Q: Which surface does this 86-residue minibinder cover on its target, a bacterial Activator of Hsp90 ATPase homologue 1/2-like C-terminal domain-containing protein?

The target is: MDNKQIEGNIFVPAHIDDVWRAWTTESGLRSFLAPECLMVPEPNGPFEIYFRPDAPLGERGSEGCRVMAVMPHDLLSFSWNFPPSLPHIRLQKTQVSLRFVPEGQGTRLYFLQTGWANDPDWDQGYAYFREEWLETSLPRLQYRFTHGPIDWNNPPDKQQLKSLAQ

The starting binder is: SKFKEFLKINSYYYAPLEKIKFKMKNNTELQSSLNSLQNQVFDLFDLMEEYEEEDGKDEEIEEEIEELMEEILKQTKEILKKFENQ

Computed backbone of the complex, before any changes:
Amino acid sequence: MDNKQIEGNIFVPAHIDDVWRAWTTESGLRSFLAPECLMVPEPNGPFEIYFRPDAPLGERGSEGCRVMAVMPHDLLSFSWNFPPSLPHIRLQKTQVSLRFVPEGQGTRLYFLQTGWANDPDWDQGYAYFREEWLETSLPRLQYRFTHGPIDWNNPPDKQQLKSLAQ
Amino acid sequence: SKFKEFLKINSYYYAPLEKIKFKMKNNTELQSSLNSLQNQVFDLFDLMEEYEEEDGKDEEIEEEIEELMEEILKQTKEILKKFENQ
């Protein structure tokens, strides 16, 4: 049985209430994660992140994903599917779980993605999301709280994000 | 209704269980149990969506939702008991 996971944690220089709001409001999500979204912070509420809002319906991002668990200012989890570029597993789902822990004047965010099947298509998805979450999306959250909301016409480049990933 | 019943299960049982993932993430038995449970929650959400598309009038789907919520509750309690007492 292969129980692999994607795991990481980052420090965000913001109060836990602000980091929580970034993940649990549409304006918060738009400030660091994607240009558009549909999100209701309740179990079974939509958690649809539209990385490509101008693409055809169903190809914009995480359509069909939902909030799974909410403990305010403590835990958020949601289902997460695969990008349209991986059509054979597009509709399959994993679960992302986030924990929010005060650390000094800021917040330690713990990330976990579970539920990986063991086959070549899922291995491609694993490699893609390990890089995307740990090297792009989570560093963008750090950027949002050090440089302000992301301008999607001029997002931070890889070098800027790497300098924050300490 | 069915959503309110799930919210109770979620707040008392499922959400605390999600926190256990972070404490015992190298525990293969826990991971296998949690993967099975999360797939059941995916199925529950699919059933709830189908139920809403039928305006909440499909009694067979309603029974499936009730049975699945009971199984989710049972499995969540068993996992919590086993791992919180370690």

A: Its first two helices lie across the target's strands and neighbouring loops, covering greasy side chains such as Met68, Met71 and Leu112 amid polar and charged ones. Every structure and effect on binding here comes from computation, not experiment. Each binder mutant is compared with the reference, the best design so far.

Q: Is p.Lys25Asn expected to increase affinity?

A: No; no change is expected, and the reference stays. This loop lysine forms a salt bridge with target Glu7, whereas asparagine makes no lasting contact. The exposed charge pair seems dispensable.

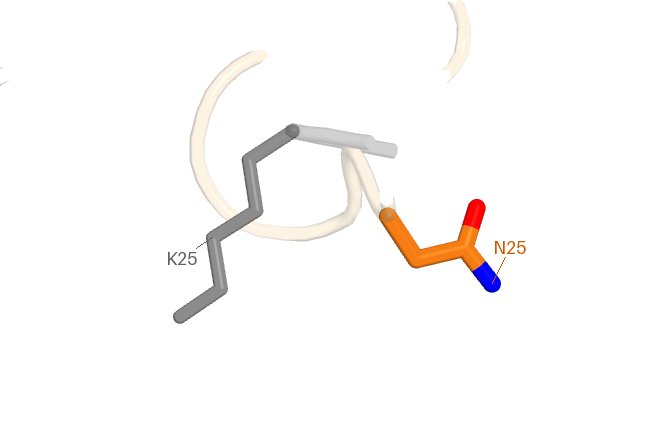
p.Lys25Asn, old binder overlaid on the new pose, with no target residue near enough to draw; close-ups show old side chains gray, new ones orange and target residues blue. In every panel, a dashed line is a polar contact in that particular model; the text goes by what most predictions agree on, which may be fewer bonds.

Q: True or false: p.Lys8Glu + p.Glu18Leu weakens predicted binding.

A: False, it strengthens it, and this becomes the reference. Both sit in helix 1, where position 8 has no stable target contact before or after. Leu18 gives up glutamate's hydrogen bonds to target Ser77, Gln95 and Ser97 but still rests against Leu75. Avoiding a partly buried charge may help, though neither mutation is isolated.

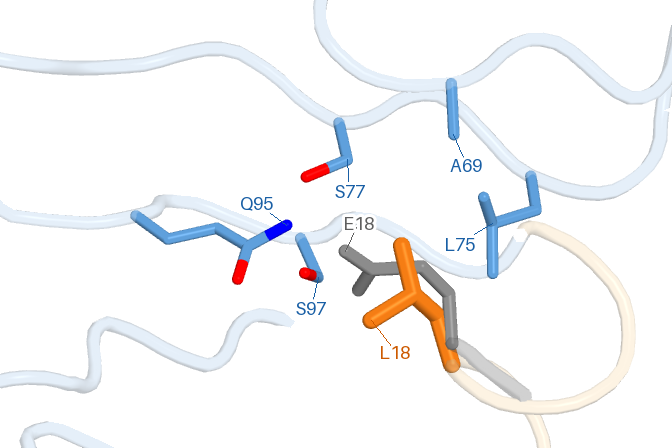
p.Glu18Leu with target Leu75, Ser77, Gln95 and Ser97.

Q: If p.Tyr14His + p.Thr28Lys were the only difference from the reference, would binding remain the same?

A: Yes, about the same is predicted, so neither is kept. In helix 1, histidine loses tyrosine's hydrogen bond to target Gln95 and only grazes Met68 and Ala69. In helix 2, lysine meets target Asn3 as threonine does. New hydrogen bonds elsewhere may compensate.

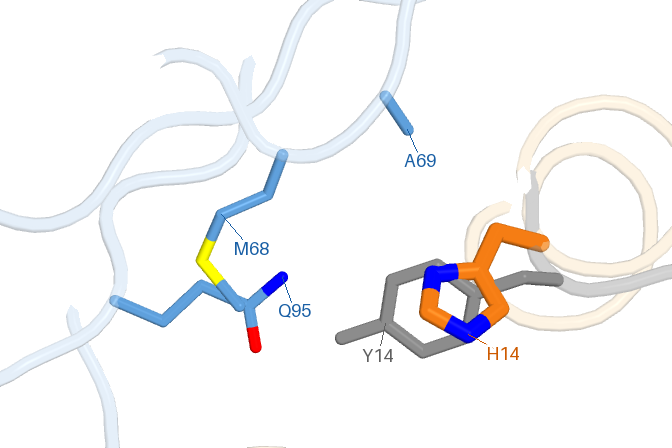
p.Tyr14His with target Met68, Ala69 and Gln95.

Q: Does p.Phe42Gln + p.Phe45Asp make a better or a worse binder?

A: A far worse one is predicted. These helix 2 rings enclose target Met68, with Phe42 also reaching Ser79 and Lys93, and Phe45 reaching Asn44 and Arg66. The mutant cannot be placed reliably, probably because polar replacements dismantle a hydrophobic core.

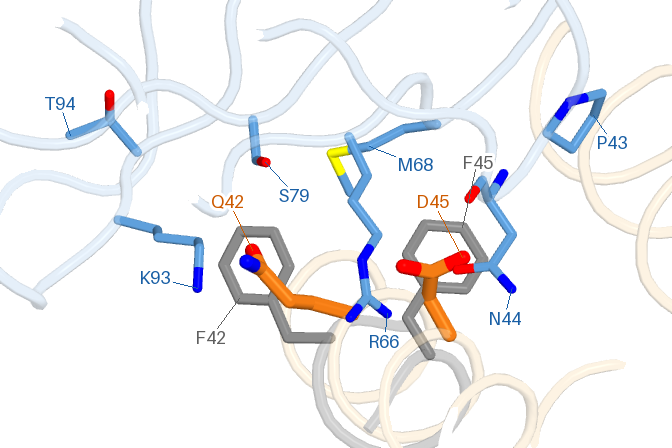
p.Phe42Gln + p.Phe45Asp overlaid on the earlier pose, with target Asn44, Arg66, Met68, Ser79 and Lys93.

Q: Briefly: p.Asn26Met + p.Phe45Asp and binding?

A: Predicted to impair it severely, again leaving the placement uncertain. Binder loop residue Asn26 has no lasting target contact to lose, so suspicion falls on Asp45, a small charged group ill suited to covering target Met68.

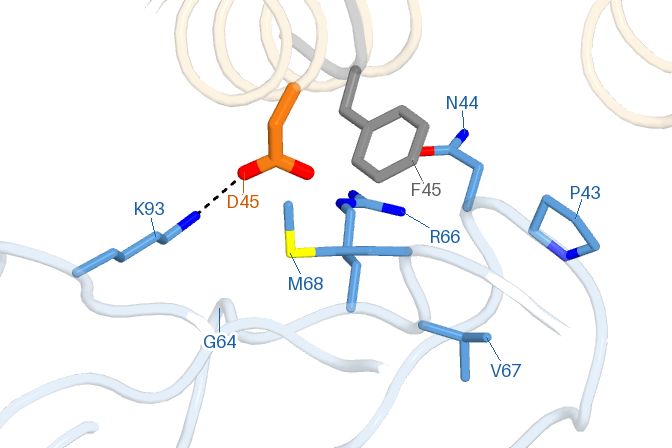
p.Phe45Asp with target Asn44, Arg66 and Met68.

Q: Is p.Ala15Leu expected to increase affinity?

A: No; a decrease is expected. This helix 1 alanine sits against target Met71. Leucine also reaches Ala69 and Val70, but binder Phe6 and Asn10 lose their hold on target Pro43. The extra bulk may lever the helix out of place.

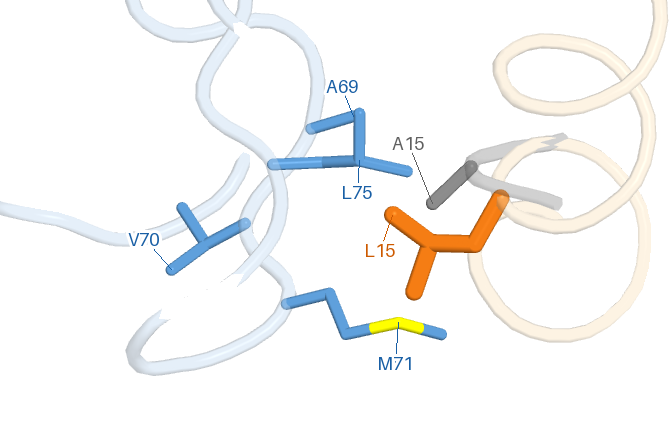
p.Ala15Leu with target Ala69, Val70 and Met71.

Q: True or false: p.Phe45Val + p.Glu49Lys weakens binding.

A: True, and greatly, in the prediction. Valine is hydrophobic but short, losing target Met68 and only brushing Asn44 and Arg66. One helical turn along, lysine abolishes glutamate's salt bridge to that arginine. Either loss could contribute.

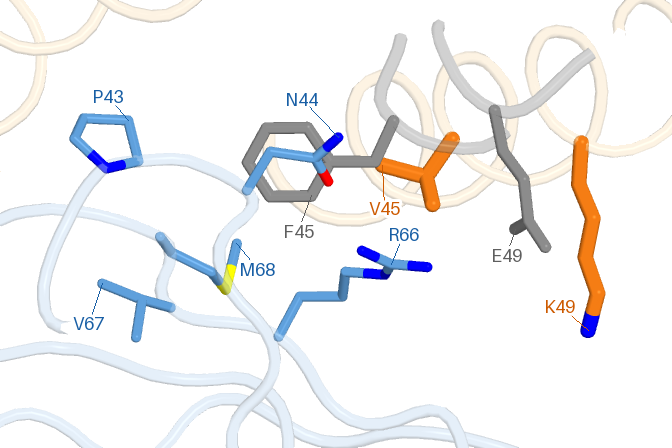
p.Phe45Val + p.Glu49Lys with target Asn44, Arg66 and Met68.

Q: With p.Met48Ile alone, would binding remain the same?

A: No, it is predicted to increase, making this the new reference. Both side chains, in helix 2, merely skim target Asn44, so direct contact does not explain it. Isoleucine may reseat helix 1: binder Leu7 moves from target Pro43 to Asn44, while binder Ser11 gains Pro43 and a hydrogen bond to the Val70 backbone.

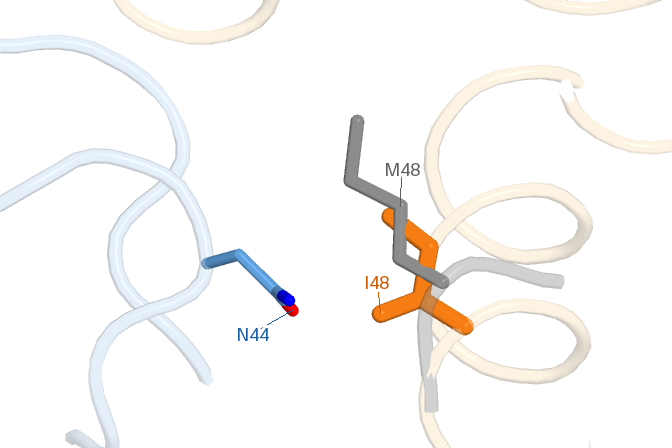
p.Met48Ile with target Asn44.

Q: Is the binder better or worse with p.Gln31Arg?

A: Worse, as modelled. This helix 2 glutamine lies against target Asn3 and Thr114. Arginine leaves Thr114 and hydrogen-bonds to Gln5 and the Asn3 backbone, while binder Lys21 and Lys25 lose bonds to those same residues. It may simply displace its neighbours.

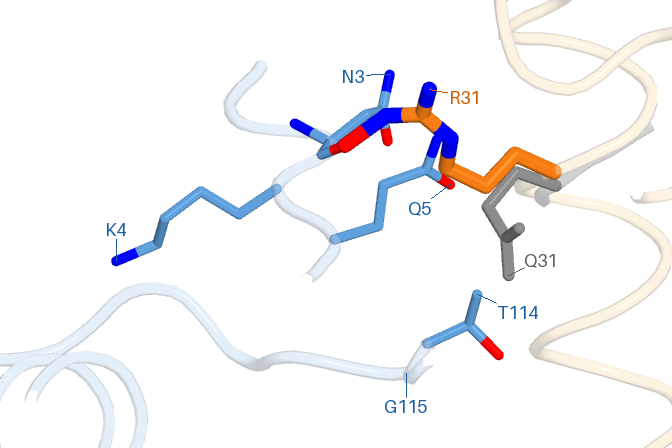
p.Gln31Arg with target Asn3, Gln5 and Thr114.

Q: Briefly: p.Thr28Lys + p.Gln75Lys?

A: No predicted effect, so the reference stands. Threonine grazes target Met1 and Asn3, and lysine settles against Asn3. Binder position 75, in helix 3, stays clear of the target.

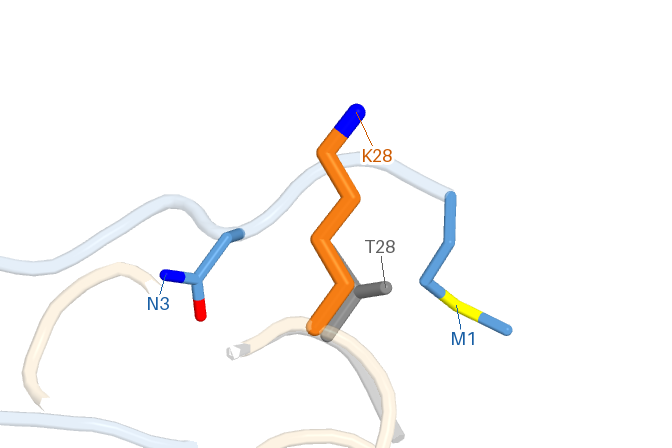
p.Thr28Lys with target Met1 and Asn3.

Q: Is p.Thr28Lys by itself expected to increase affinity?

A: No; no change is expected. Lysine only brushes target Asp2 and Asn3, without forming a salt bridge, which suggests a tolerant edge position.

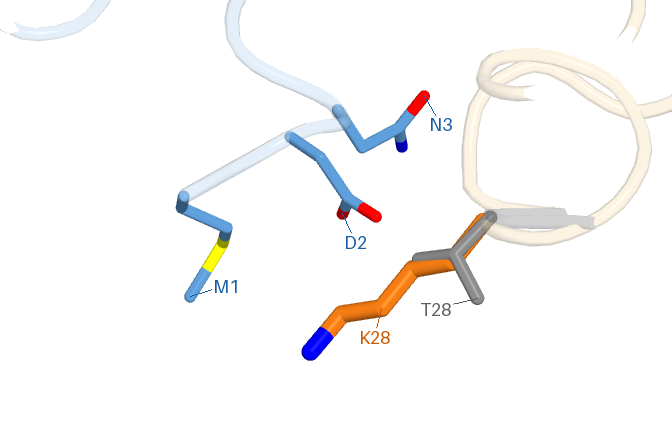
p.Thr28Lys with target Met1, Asp2 and Asn3.

Q: True or false: p.Gln75Lys alone weakens binding.

A: False; predicted binding barely shifts. Neither side chain engages the target, and neither single mutation is carried forward.

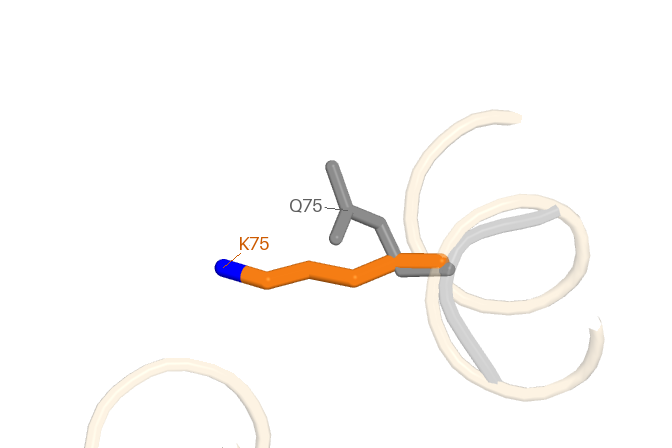
p.Gln75Lys, with no target residue near enough to draw.

Q: With p.Leu18His + p.Gln31Ala, would binding remain the same?

A: No, it is predicted to fall sharply. Histidine keeps target Leu75 and adds a hydrogen bond to Gln95, while alanine loses Thr114 and most contact with Asn3. Polarity at binder position 18, a gap at 31, or both could be responsible.

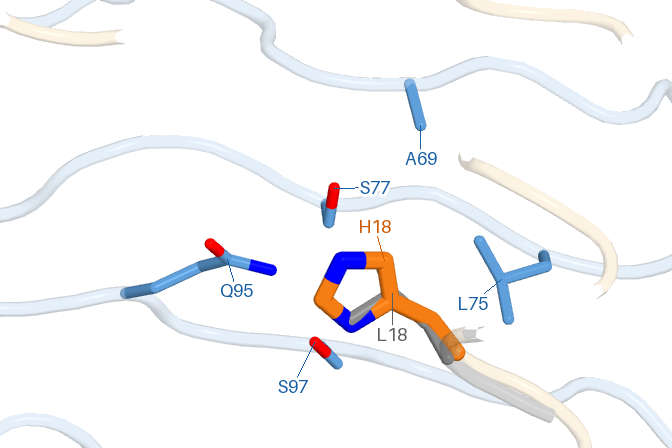
p.Leu18His with target Leu75 and Gln95.

Q: Does p.Phe22Leu make a better or a worse binder?

A: A much worse one is predicted. The helix 1 ring spans target Ser97, Leu98, Arg99, Tyr110 and Leu112, and leucine loses Ser97 and Leu98. This patch apparently needs a broad, flat side chain as well as a greasy one.

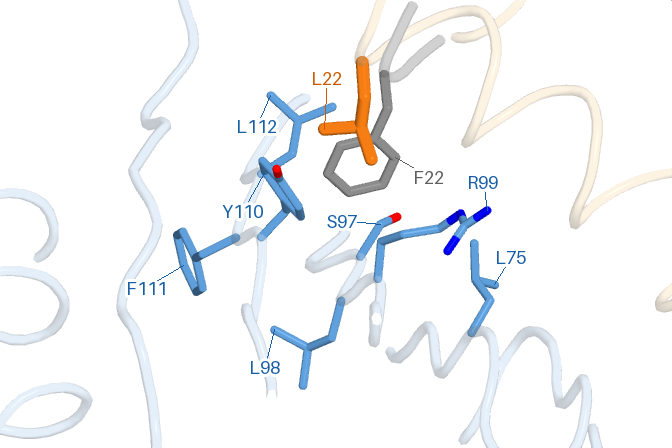
p.Phe22Leu with target Ser97, Leu98, Arg99, Tyr110 and Leu112.

Q: Briefly: p.Glu8Leu and binding?

A: No computed effect, and it is not kept. Leucine leans on target Pro43, which glutamate scarcely reaches, but covering this peripheral spot seems to add little.

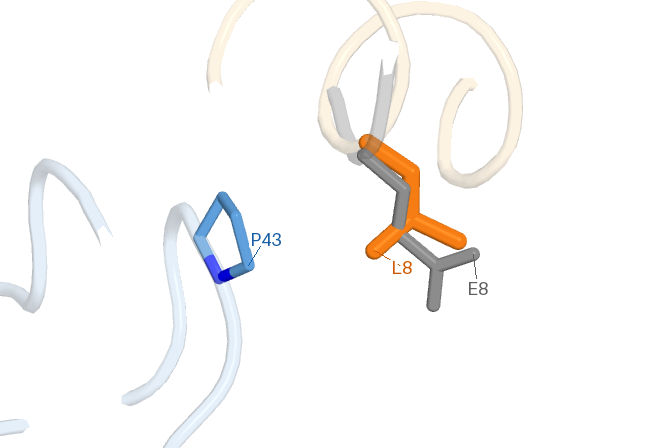
p.Glu8Leu with target Pro43.

Q: Is p.Leu7Lys expected to increase affinity?

A: No; a decrease is expected. Lysine trades leucine's contact with target Asn44 for a salt bridge to Glu42, and binder Ser11 loses target Pro43 and Val70. The charge pair probably cannot repay the altered seating of helix 1.

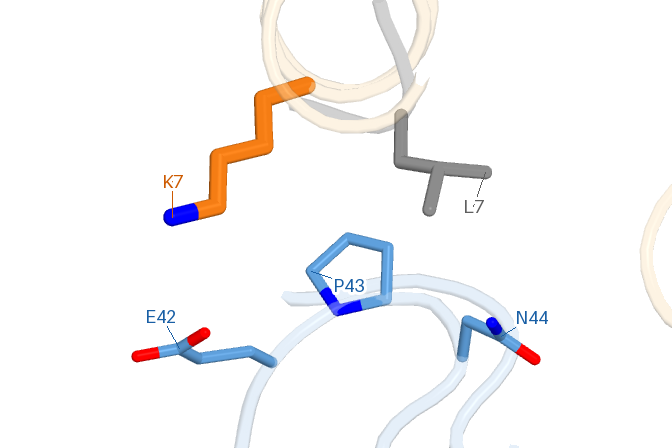
p.Leu7Lys with target Glu42, Pro43 and Asn44.

Q: True or false: p.Tyr14Lys weakens binding.

A: True; a large loss is predicted. Tyrosine covers target Met68 and Ala69 and hydrogen-bonds to Gln95. Lysine holds none of these, and the binder docks differently. Since the histidine-bearing mutant is tolerated, a ring may matter more than the hydrogen bond.

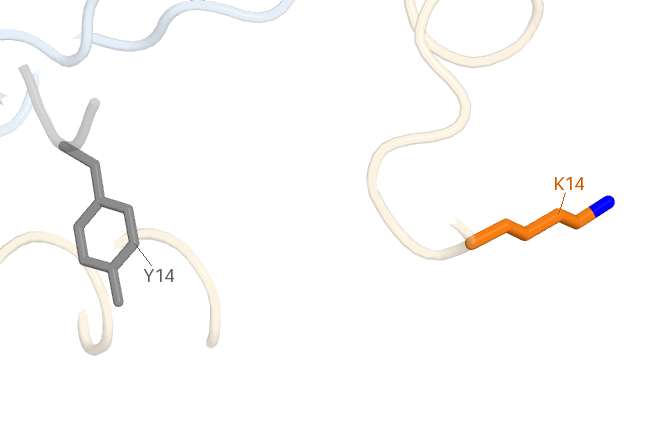
p.Tyr14Lys, old binder overlaid on the new pose, with no target residue near enough to draw.

Q: With p.Lys25Ile + p.Thr28Lys, would binding remain the same?

A: Yes, essentially the same is predicted, and the reference stays. Isoleucine retains contact with target Leu112 and a backbone hydrogen bond to Gln5, but loses the bond to Asn3 and the Glu7 salt bridge, which again looks dispensable. Binder position 28 still just skims target Met1 and Asn3.

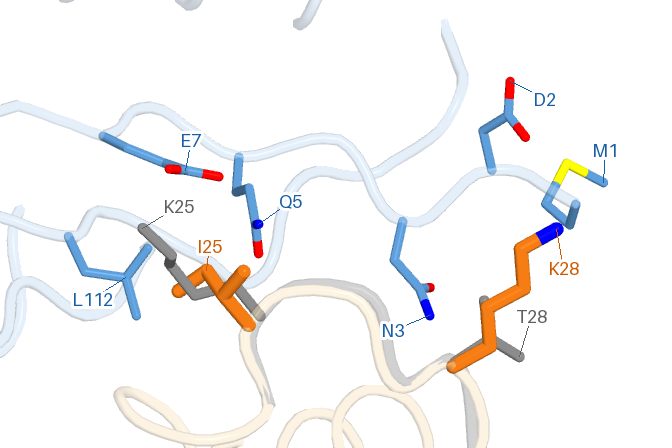
p.Lys25Ile + p.Thr28Lys with target Met1, Asn3, Gln5, Glu7 and Leu112.

Q: Which design is best overall?

A: The one carrying p.Lys8Glu + p.Glu18Leu + p.Met48Ile, predicted to bind far better than the start, with a confidently modelled interface.

Its sequence is: SKFKEFLEINSYYYAPLLKIKFKMKNNTELQSSLNSLQNQVFDLFDLIEEYEEEDGKDEEIEEEIEELMEEILKQTKEILKKFENQ

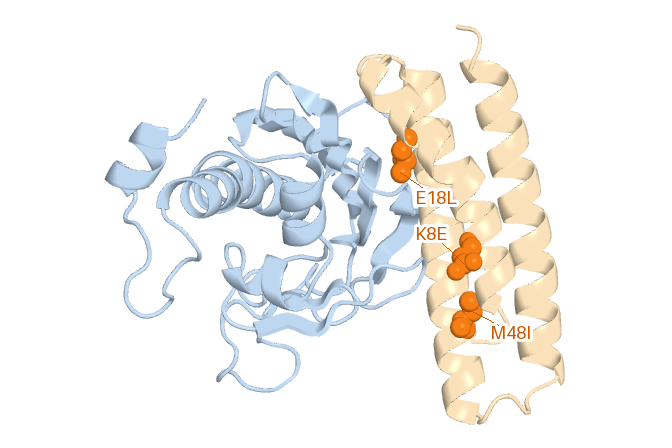
The final complex, target pale blue and binder pale orange, with side chains that differ from the start as orange spheres.

Q: What does this target want from a binder?

A: The predictions favor aromatic anchors: binder Phe22 over the target's Tyr110 and Leu112 patch, and Tyr14, Phe42 and Phe45 around target Met68. They favor a small residue at binder position 15, leucine at 7, isoleucine at 48, glutamine at 31 and, less certainly, leucine at 18 and glutamate at 49. Binder positions 25, 28 and 75 tolerate the changes tried, and position 8 takes glutamate or leucine. They disfavor shrinking or charging the anchors, crowding target Met71, and adding salt bridges or hydrogen bonds at the expense of existing packing.